# Mutations in a minibinder against a DUF934 domain-containing protein

The target is a DUF934 domain-containing protein from Alphaproteobacteria.

Target sequence: MSVIVTDAGFGPDGFNAGFAAPGEQLPGQGVDVPNDADVVAIFDTVKDAAVIRIPFPSSADGRGFSIASRLRDLGYKGTLRAQGHVIAEQYRKARGSGFDEVEIDDTLAARQPEPQWKPVQTQRYQSKFRRSA

Starting binder sequence: SEEEFEKQKQRLIRMMRRLQRELRRLRKSRNAKSRRTQRKIRRIRRKLRRARRLAEKLMANPSDEAFEEVVEVLQ

Predicted structure:
């Protein structure tokens, strides 16, 4: 079971059409684009997909951020989803790279609950008081 | 007719779904890396690509030519 992370927090996966490799998708399905894909070569094959999902096999593997940025540079207008080992500290970078949402499993969602994924508000006055104690 | 176009489109989509299932099976098999299995995967991918283009053609511009291609692909 997976959790979808957006600016609104955690939610269910509302996309039911399923995913396929580039060129294997049925009409209406999303596409799993590898994090080492030649984006220019595959763009015409994937550009009309409603959702493109890009794997993050570990949090140390940042190639997916580059794939998303290149898809947006070429004009992809659909939903971009980062899937796998994306941690809360990387959420802002994922959004900045062009991702609309992040898909994580229940294990990661338990380790980093919903409040950790929200932007941190700066509490400069309160932080100064706590720091002096 | 519009009804005939929809029936052929649905047949094409069902064939594509069957081919997707076969690709998943081949990739999970213990022989997935063999040359024979890889050739079969490439053959199925080509048929999927043709079927997808044809499904898109039927949605955009239904024609007697597109119908004839669907019959050929479904065989």
């Amino acid at each position: 079971m997976s959790v979808i992370v957006t600016d609104a927090g955690f939610g269910p996966d509302g996309f039911n059409a399923g995913f396929a490799a580039p060129g294997e998708q049925l009409p209406g399905q999303g596409v799993d684009v590898p994090n080492d894909a030649d984006v220019v070569a595959i763009f015409d094959t994937v550009k009309d997909a409603a959702v493109i999902r890009i794997p993050f096999p570990s949090s140390a593997d940042g190639r997916g951020f580059s794939i998303a940025s290149r898809l947006r540079d070429l004009g992809y207008k659909g939903t971009l989803r980062a899937q796998g080992h994306v941690i809360a500290e990387q959420y802002r970078k994922a959004r900045g790279s062009g991702f609309d949402e992040v898909e994580i499993d229940d294990t990661l969602a338990a380790r980093q609950p919903e409040p950790q994924w929200k932007p941190v508000q700066t509490q400069r006055y309160q932080s100064k008081f706590r720091r002096s104690a | 007719s519009e009804e005939e176009f929809e029936k052929q489109k649905q047949r094409l989509i069902r064939m594509m779904r069957r081919l997707q299932r076969e690709l998943r099976r081949l990739r999970k098999s213990r022989n997935a890396k063999s040359r024979r299995t890889q050739r079969k995967i490439r053959r199925i991918r080509r048929k999927l690509r043709r079927a997808r283009r044809l499904a898109e053609k039927l949605m955009a511009n239904p024609s007697d030519e597109a119908f004839e291609e669907v019959v050929e692909v479904l065989q």

No affinity measurements support what follows; the structures and the binding outcomes alike are computed predictions.

## Helices 1 and 2 against the target loop

M16K+Q20Y+R27Y appears highly detrimental to predicted binding relative to the starting binder, which serves as the parent sequence. Before mutation, on binder helix 1, M16 lies against target L26 and P27, Q20 touches target L26 and hydrogen-bonds to Q29 and the E24 backbone, and R27 forms a salt bridge with target E24. The variant cannot be placed reliably on the target. A charge beside nonpolar residues, a bulky ring and a lost ion pair could each contribute.

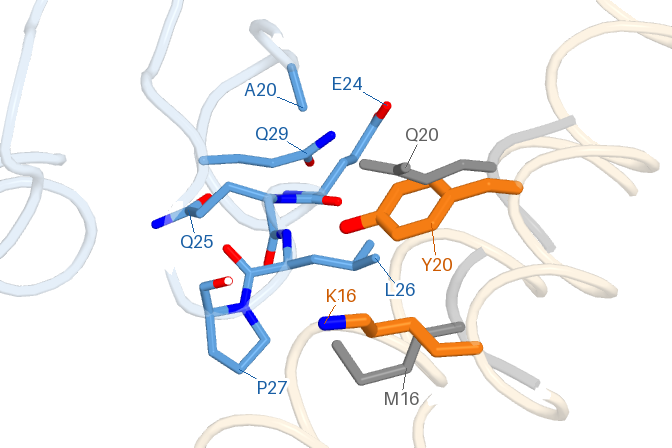
Q20Y and M16K, laid onto the parent's pose near target E24, L26, P27 and Q29, with old side chains in gray, new ones in orange and target residues in blue. The close-ups each come from a single predicted structure, whose polar contacts are dashed; the text goes by what most predictions agree on, which may be fewer bonds.

In the R17L variant, predicted recognition of the target is poorer than in the parent sequence. Both arginine and leucine at this helix 1 position rest against target L26, and binder R52 gains a hydrogen bond to the target Q25 backbone. These contacts do not explain the decline.

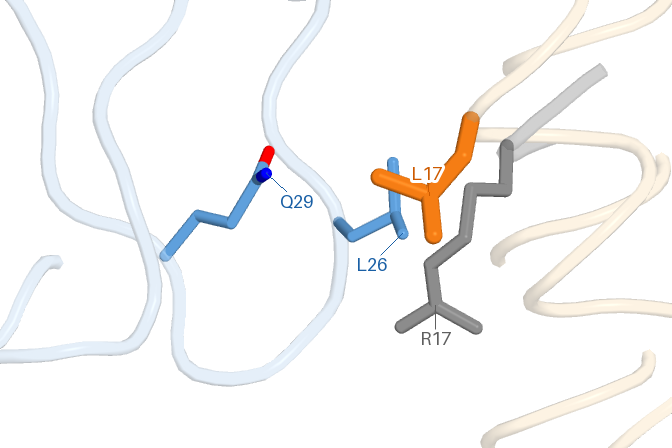
R17L beside target L26 and Q29.

With L23M+R27K+R52M present, the binder's hold on the target is expected to loosen greatly. In the parent sequence, L23 and R27 contact target E24, while R52 on helix 2 lies along target G23 and Q25 and hydrogen-bonds to the G23 backbone. No dependable bound arrangement emerges for the variant. Lysine keeps the charge at position 27, whereas methionine cannot donate the hydrogen bond at position 52, but this design does not separate the effects.

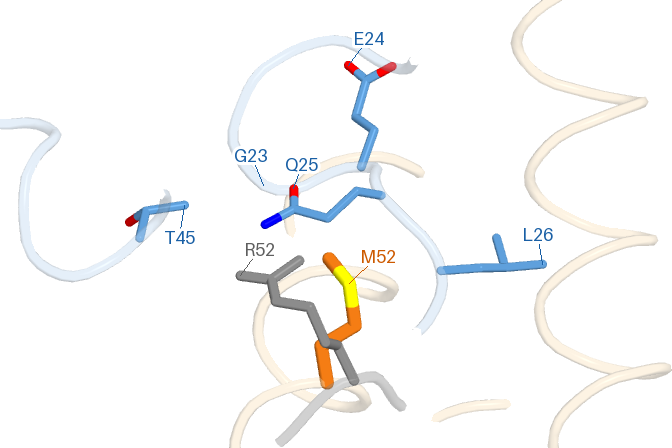
R52M, laid onto the parent's pose near target G23, E24, Q25 and L26.

The R17Q+R27Y+L48E variant is assessed next, and its computed binding is much weaker than that of the parent sequence. Binder R17 originally touches target L26, while R27 and the helix 2 residue L48 both meet target E24. The variant's placement is uncertain. It loses positive charge and puts a carboxylate beside target E24, so repulsion is a plausible contributor.

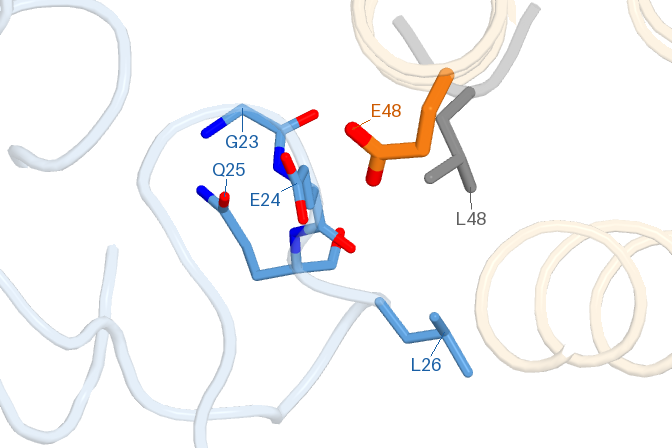
L48E, laid onto the parent's pose near target G23, E24, Q25 and L26.

L23F+R52D+M59E appears strongly detrimental to modelled binding. In the parent sequence, L23 sits against target E24, R52 bonds to the target G23 backbone, and M59 on helix 2 only grazes target P27. The variant yields no trustworthy complex. Aspartate lacks the reach and donor groups of arginine, and the added acids may be unwelcome near target E24, although the larger phenylalanine could also interfere.

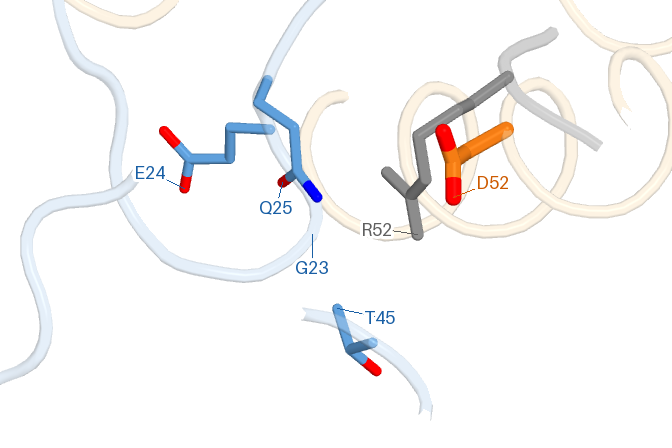
R52D, laid onto the parent's pose near target G23, E24, Q25 and T45.

In the R17V+L48H variant, recognition of the target is predicted to be far poorer than in the parent sequence. The mutations replace the arginine lying against target L26 and the leucine lying against target E24, and the new contacts cannot be assigned with confidence. Valine is a poor helix former and histidine is more polar and rigid than leucine, so either may be responsible.

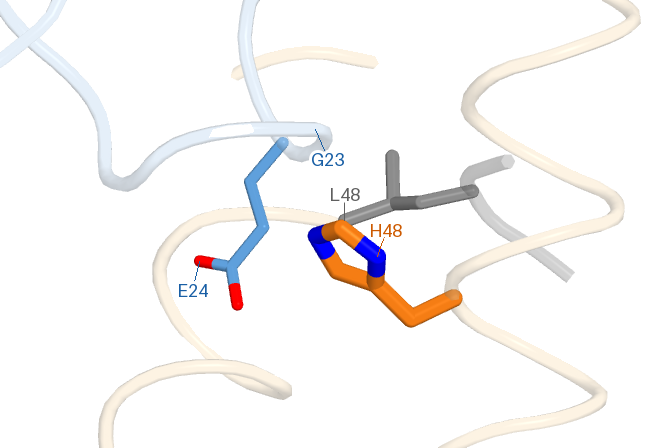
L48H beside target G23 and E24.

Provided Q20L is present, the binder's hold on the target is predicted to loosen. Leucine touches target E24 and L26 but cannot reproduce the glutamine's hydrogen bonds to the E24 backbone and Q29. Binder I13 gains contact with target P27, but binder R45 and L48 no longer nestle against target E24, and binder E56 approaches the like-charged target D48. The result suggests that position 20 needs hydrogen-bonding ability as well as nonpolar contact.

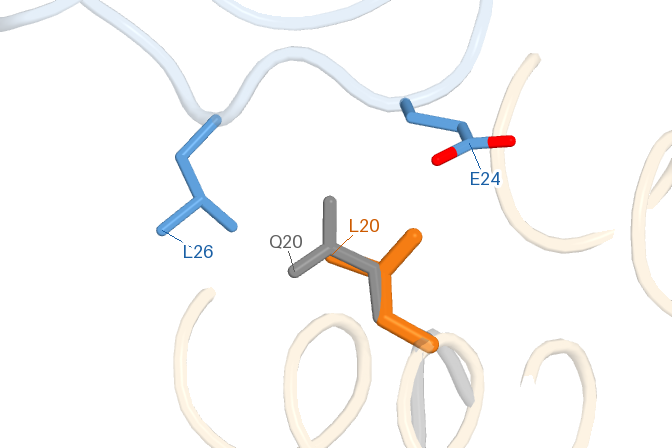
Q20L beside target E24 and L26, with the parent binder laid onto the new pose.

For the Q20H+R45H variant, computed binding is much weaker than that of the parent sequence. Binder Q20 originally hydrogen-bonds to the target loop, and R45 on helix 2 lies against target E24 and forms a salt bridge with it. The variant has no well-defined position on the target. Histidine can still hydrogen-bond, but it is shorter than arginine and mostly neutral, so loss of the salt bridge is a reasonable, though unisolated, explanation.

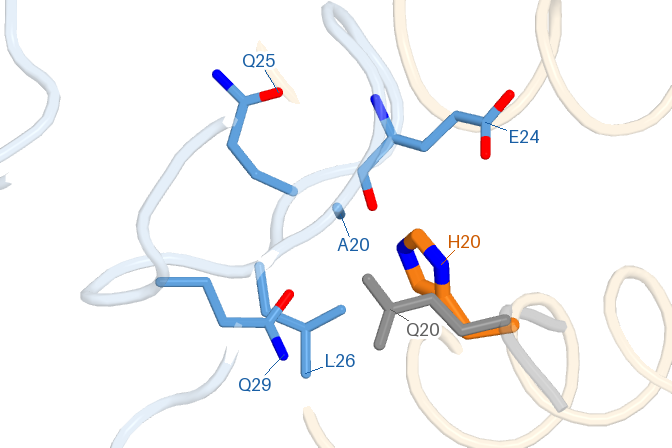
Q20H, laid onto the parent's pose near target A20, E24, L26 and Q29.

## Around target G23 and E24

R49Q+F67L appears beneficial to predicted binding, and both mutations enter the parent sequence. Position 49 on binder helix 2 only brushes target G23, as either arginine or glutamine, and position 67 on helix 3 makes no lasting target contact in either form. Binder R52 gains contact with target E24. The benefit may be indirect, perhaps through a small adjustment of the helices, and cannot be assigned to either mutation alone.

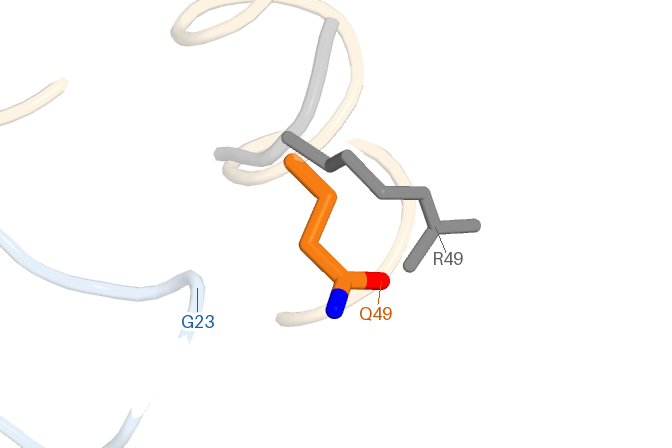
R49Q beside target G23.

In the R27T+R45Y variant, modelled recognition of the target is far poorer than in the updated parent sequence. Both binder arginines form salt bridges with target E24, and R45 now also hydrogen-bonds to the target P22 backbone. No reliable complex is obtained after mutation. Neither threonine nor tyrosine carries a positive charge, which supports the inference that target E24 needs cationic partners.

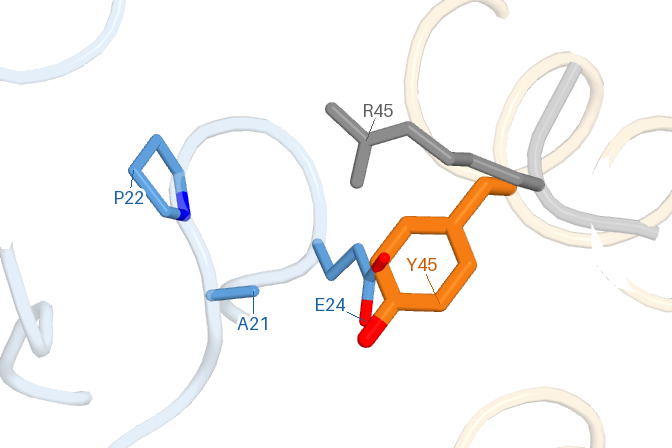
R45Y, laid onto the parent's pose near target A21, P22 and E24.

## The binder surface facing target E24 to P27

With M16A present, the binder's hold on the target is expected to tighten, and the mutation is carried forward. Alanine keeps the methionine's contact with target L26 while the binder shifts position. Binder I13 and R17 now reach target A17, and R17 hydrogen-bonds to the target N16 backbone. In exchange, binder R17 and Q20 move off target L26, and L23 draws back from target E24. The smaller side chain probably lets helix 1 settle against a longer stretch of the loop.

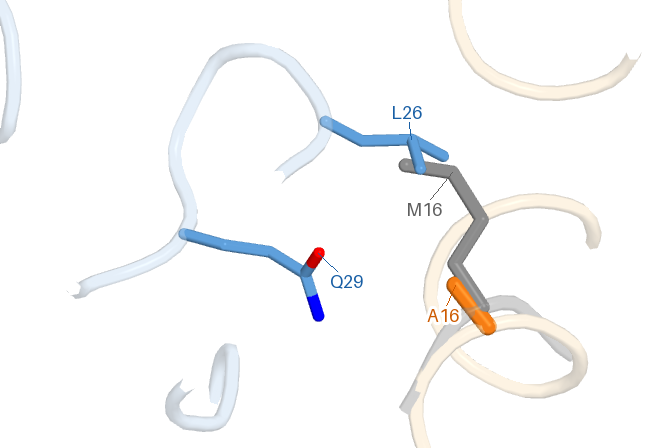
M16A near target L26 and Q29, with the parent binder laid onto the new pose.

The next design is A16S+L23N+R27E, and its predicted binding is much weaker than that of the new parent sequence. Before mutation, binder A16 touches target L26, L23 is in marginal contact with target E24, and R27 pairs with that glutamate. The variant cannot be positioned with confidence. Charge reversal at position 27 would turn attraction into repulsion, and the polar replacements at 16 and 23 may add to the cost.

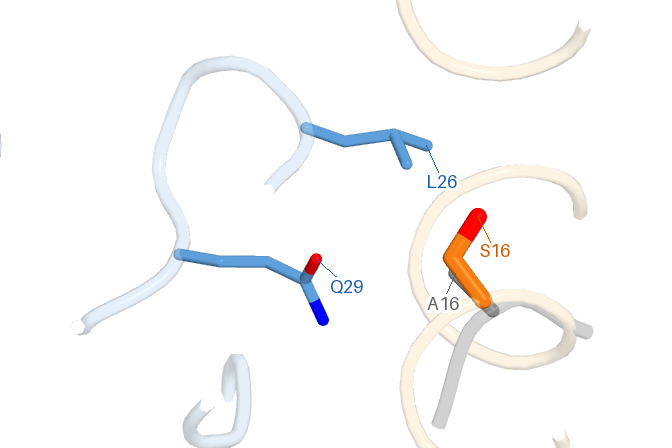
A16S, laid onto the parent's pose near target L26 and Q29.

R52M, now on its own, appears severely detrimental to computed binding. The binder's arginine hydrogen-bonds to the target G23 backbone and leans on target L26. Methionine touches target L26 and P27 but makes no such bond, and the binder adopts a different orientation. Nonpolar contact seems unable to replace an arginine that may hold helix 2 in register with the loop.

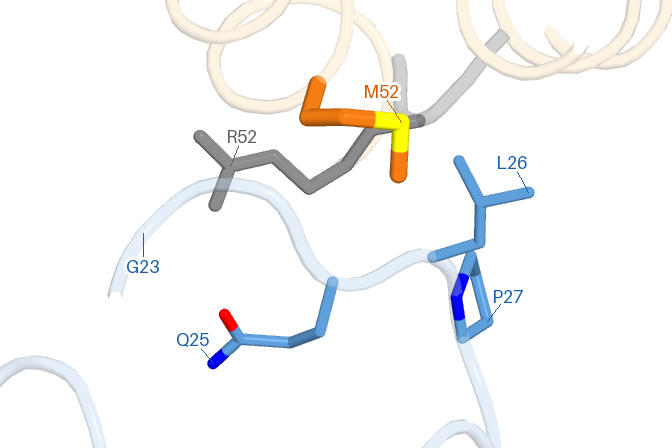
R52M near target G23, Q25, L26 and P27.

In the A16L+A55D+E56F variant, predicted recognition of the target falls far below that of the parent sequence. Binder A16 originally meets target L26, while on helix 2, A55 meets target L26 and P27 and E56 rests on P27. The variant's binding mode is unresolved. Aspartate would place a charge against a nonpolar patch, and leucine and phenylalanine may crowd the interface, but their individual effects are unknown.

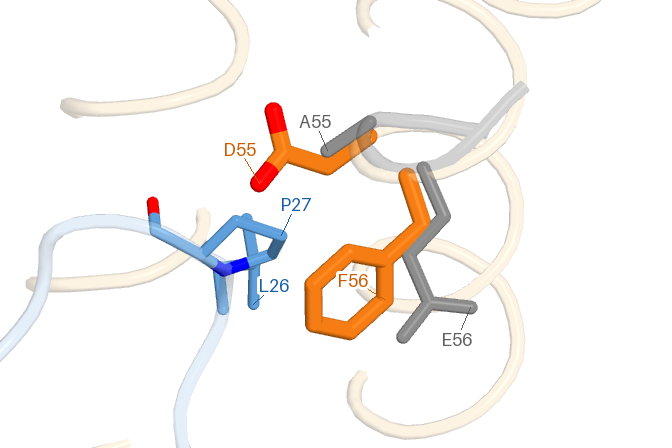
A55D and E56F, laid onto the parent's pose beside target L26 and P27.

Provided R45M+E56Q is present, the binder's modelled hold on the target loosens. Methionine at position 45 stays against target E24 but loses the salt bridge, while glutamine at 56 keeps the contact with target P27. Binder R52 gains contact with target Q25, including a backbone hydrogen bond, without making up the difference. The lost ion pair is the likeliest cause, although the mutations are not tested separately.

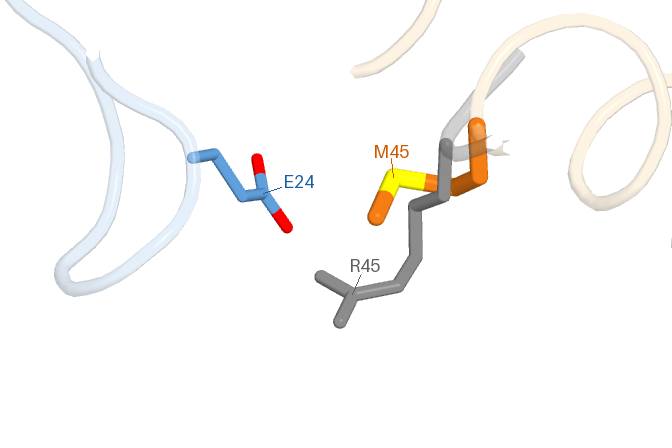
R45M beside target E24.

It is the L48N variant that is assessed here, and its predicted binding is much weaker than that of the parent sequence. Binder L48 now only skims target E24 and L26, yet its replacement leaves no credible bound arrangement. Such light contacts do not account for so large a loss. Leucine may instead support the binder's fold or shield the interface from water, roles poorly suited to a polar residue with low helix propensity.

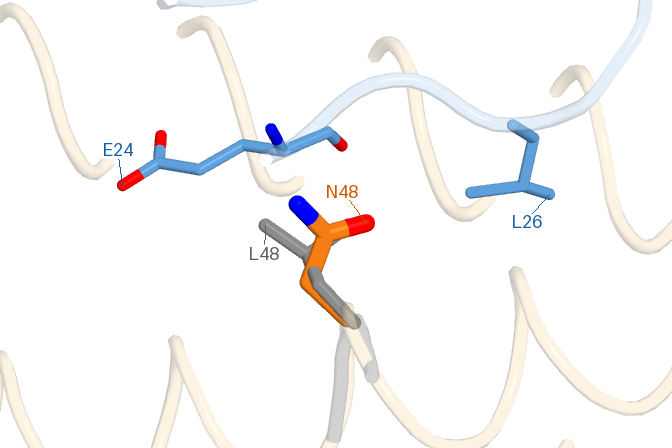
L48N, laid onto the parent's pose near target E24 and L26.

## The middle of helix 1 and the adjoining face of helix 2

Q20H+K28A+A55L appears beneficial to predicted binding, and all three mutations join the parent sequence. Histidine at binder position 20 keeps the contact with target A20 and the hydrogen bond to Q29, and lies against target E24 instead of bonding to its backbone. Leucine at 55 meets target L26 and P27, as alanine does, and may cover this nonpolar patch more fully. Position 28 on helix 1 has no persistent target contact, though alanine could stabilize the helix. No single mutation can be credited, but histidine is evidently tolerated at 20 in this background, in contrast to the earlier result with Q20H+R45H.

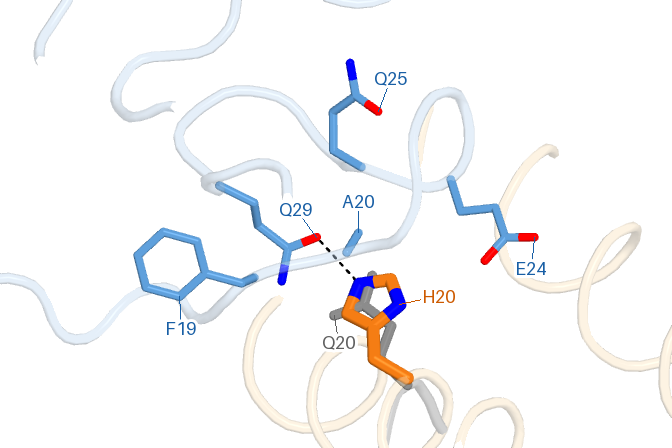
Q20H among target F19, A20, E24, Q25 and Q29.

In the L19Y variant, computed recognition of the target is far poorer than in the parent sequence. Neither residue at this helix 1 position makes sustained contact with the target. Elsewhere, binder I13 loses its contacts with target A17, L26 and Q29, although binder H20 gains contact with target L26 and a bond to the E24 backbone, and R45 bonds to the target P22 backbone. The larger ring may disturb the way the binder's helices fit together, lifting I13 away from the loop.

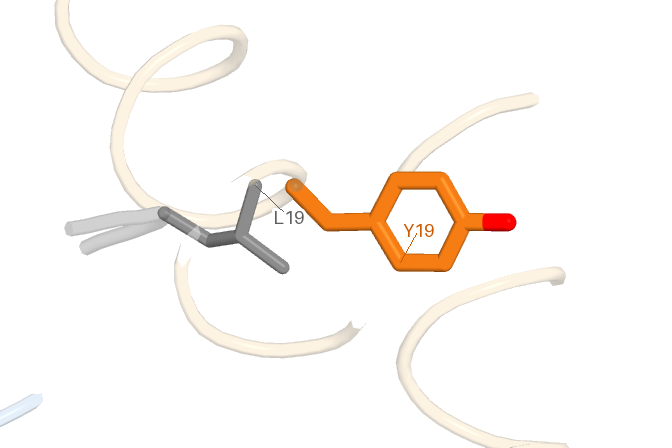
L19Y, with no target residue near enough to be drawn.

## The interface as a whole

The best design overall is M16A+Q20H+K28A+R49Q+A55L+F67L. It is predicted to bind far better than the starting binder, and its interface is modelled with confidence.

Final binder sequence: SEEEFEKQKQRLIRMARRLHRELRRLRASRNAKSRRTQRKIRRIRRKLQRARRLLEKLMANPSDEALEEVVEVLQ

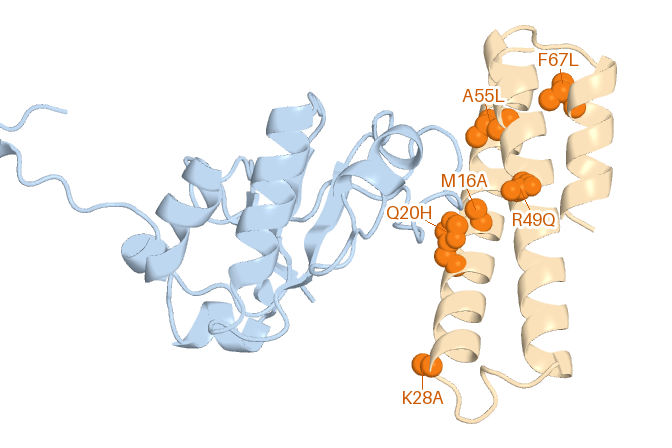
The whole final complex, with the target in pale blue, the binder in pale orange and side chains that differ from the start as orange spheres.

The predictions favor a binder whose helices 1 and 2 meet the target loop from N16 to Q29 with positive charge, hydrogen bonds and a fitted nonpolar surface. Binder R27 and R45 form salt bridges with target E24, and every design that replaces either is predicted to bind more weakly, though always alongside other mutations. Binder R52 bonds to the target G23 backbone, and methionine is a poor substitute. Binder R17 and R24 bond to the backbone of target N16 and F19, respectively. Binder position 20 is best served by a side chain that can hydrogen-bond to target Q29, such as glutamine or histidine.

Around target L26 and P27, the predictions favor mostly nonpolar side chains of suitable size. Binder I13, A16, A51 and L55 surround L26, while L55, E56 and M59 cover P27. Alanine is preferred to methionine at position 16, whereas position 55 has room for leucine. The predictions argue against new acidic residues facing target E24 or L26, against trading hydrogen bonds and salt bridges for purely nonpolar contact, and against a polar residue at binder position 48 or tyrosine at 19, where leucine matters despite little or no contact with the target.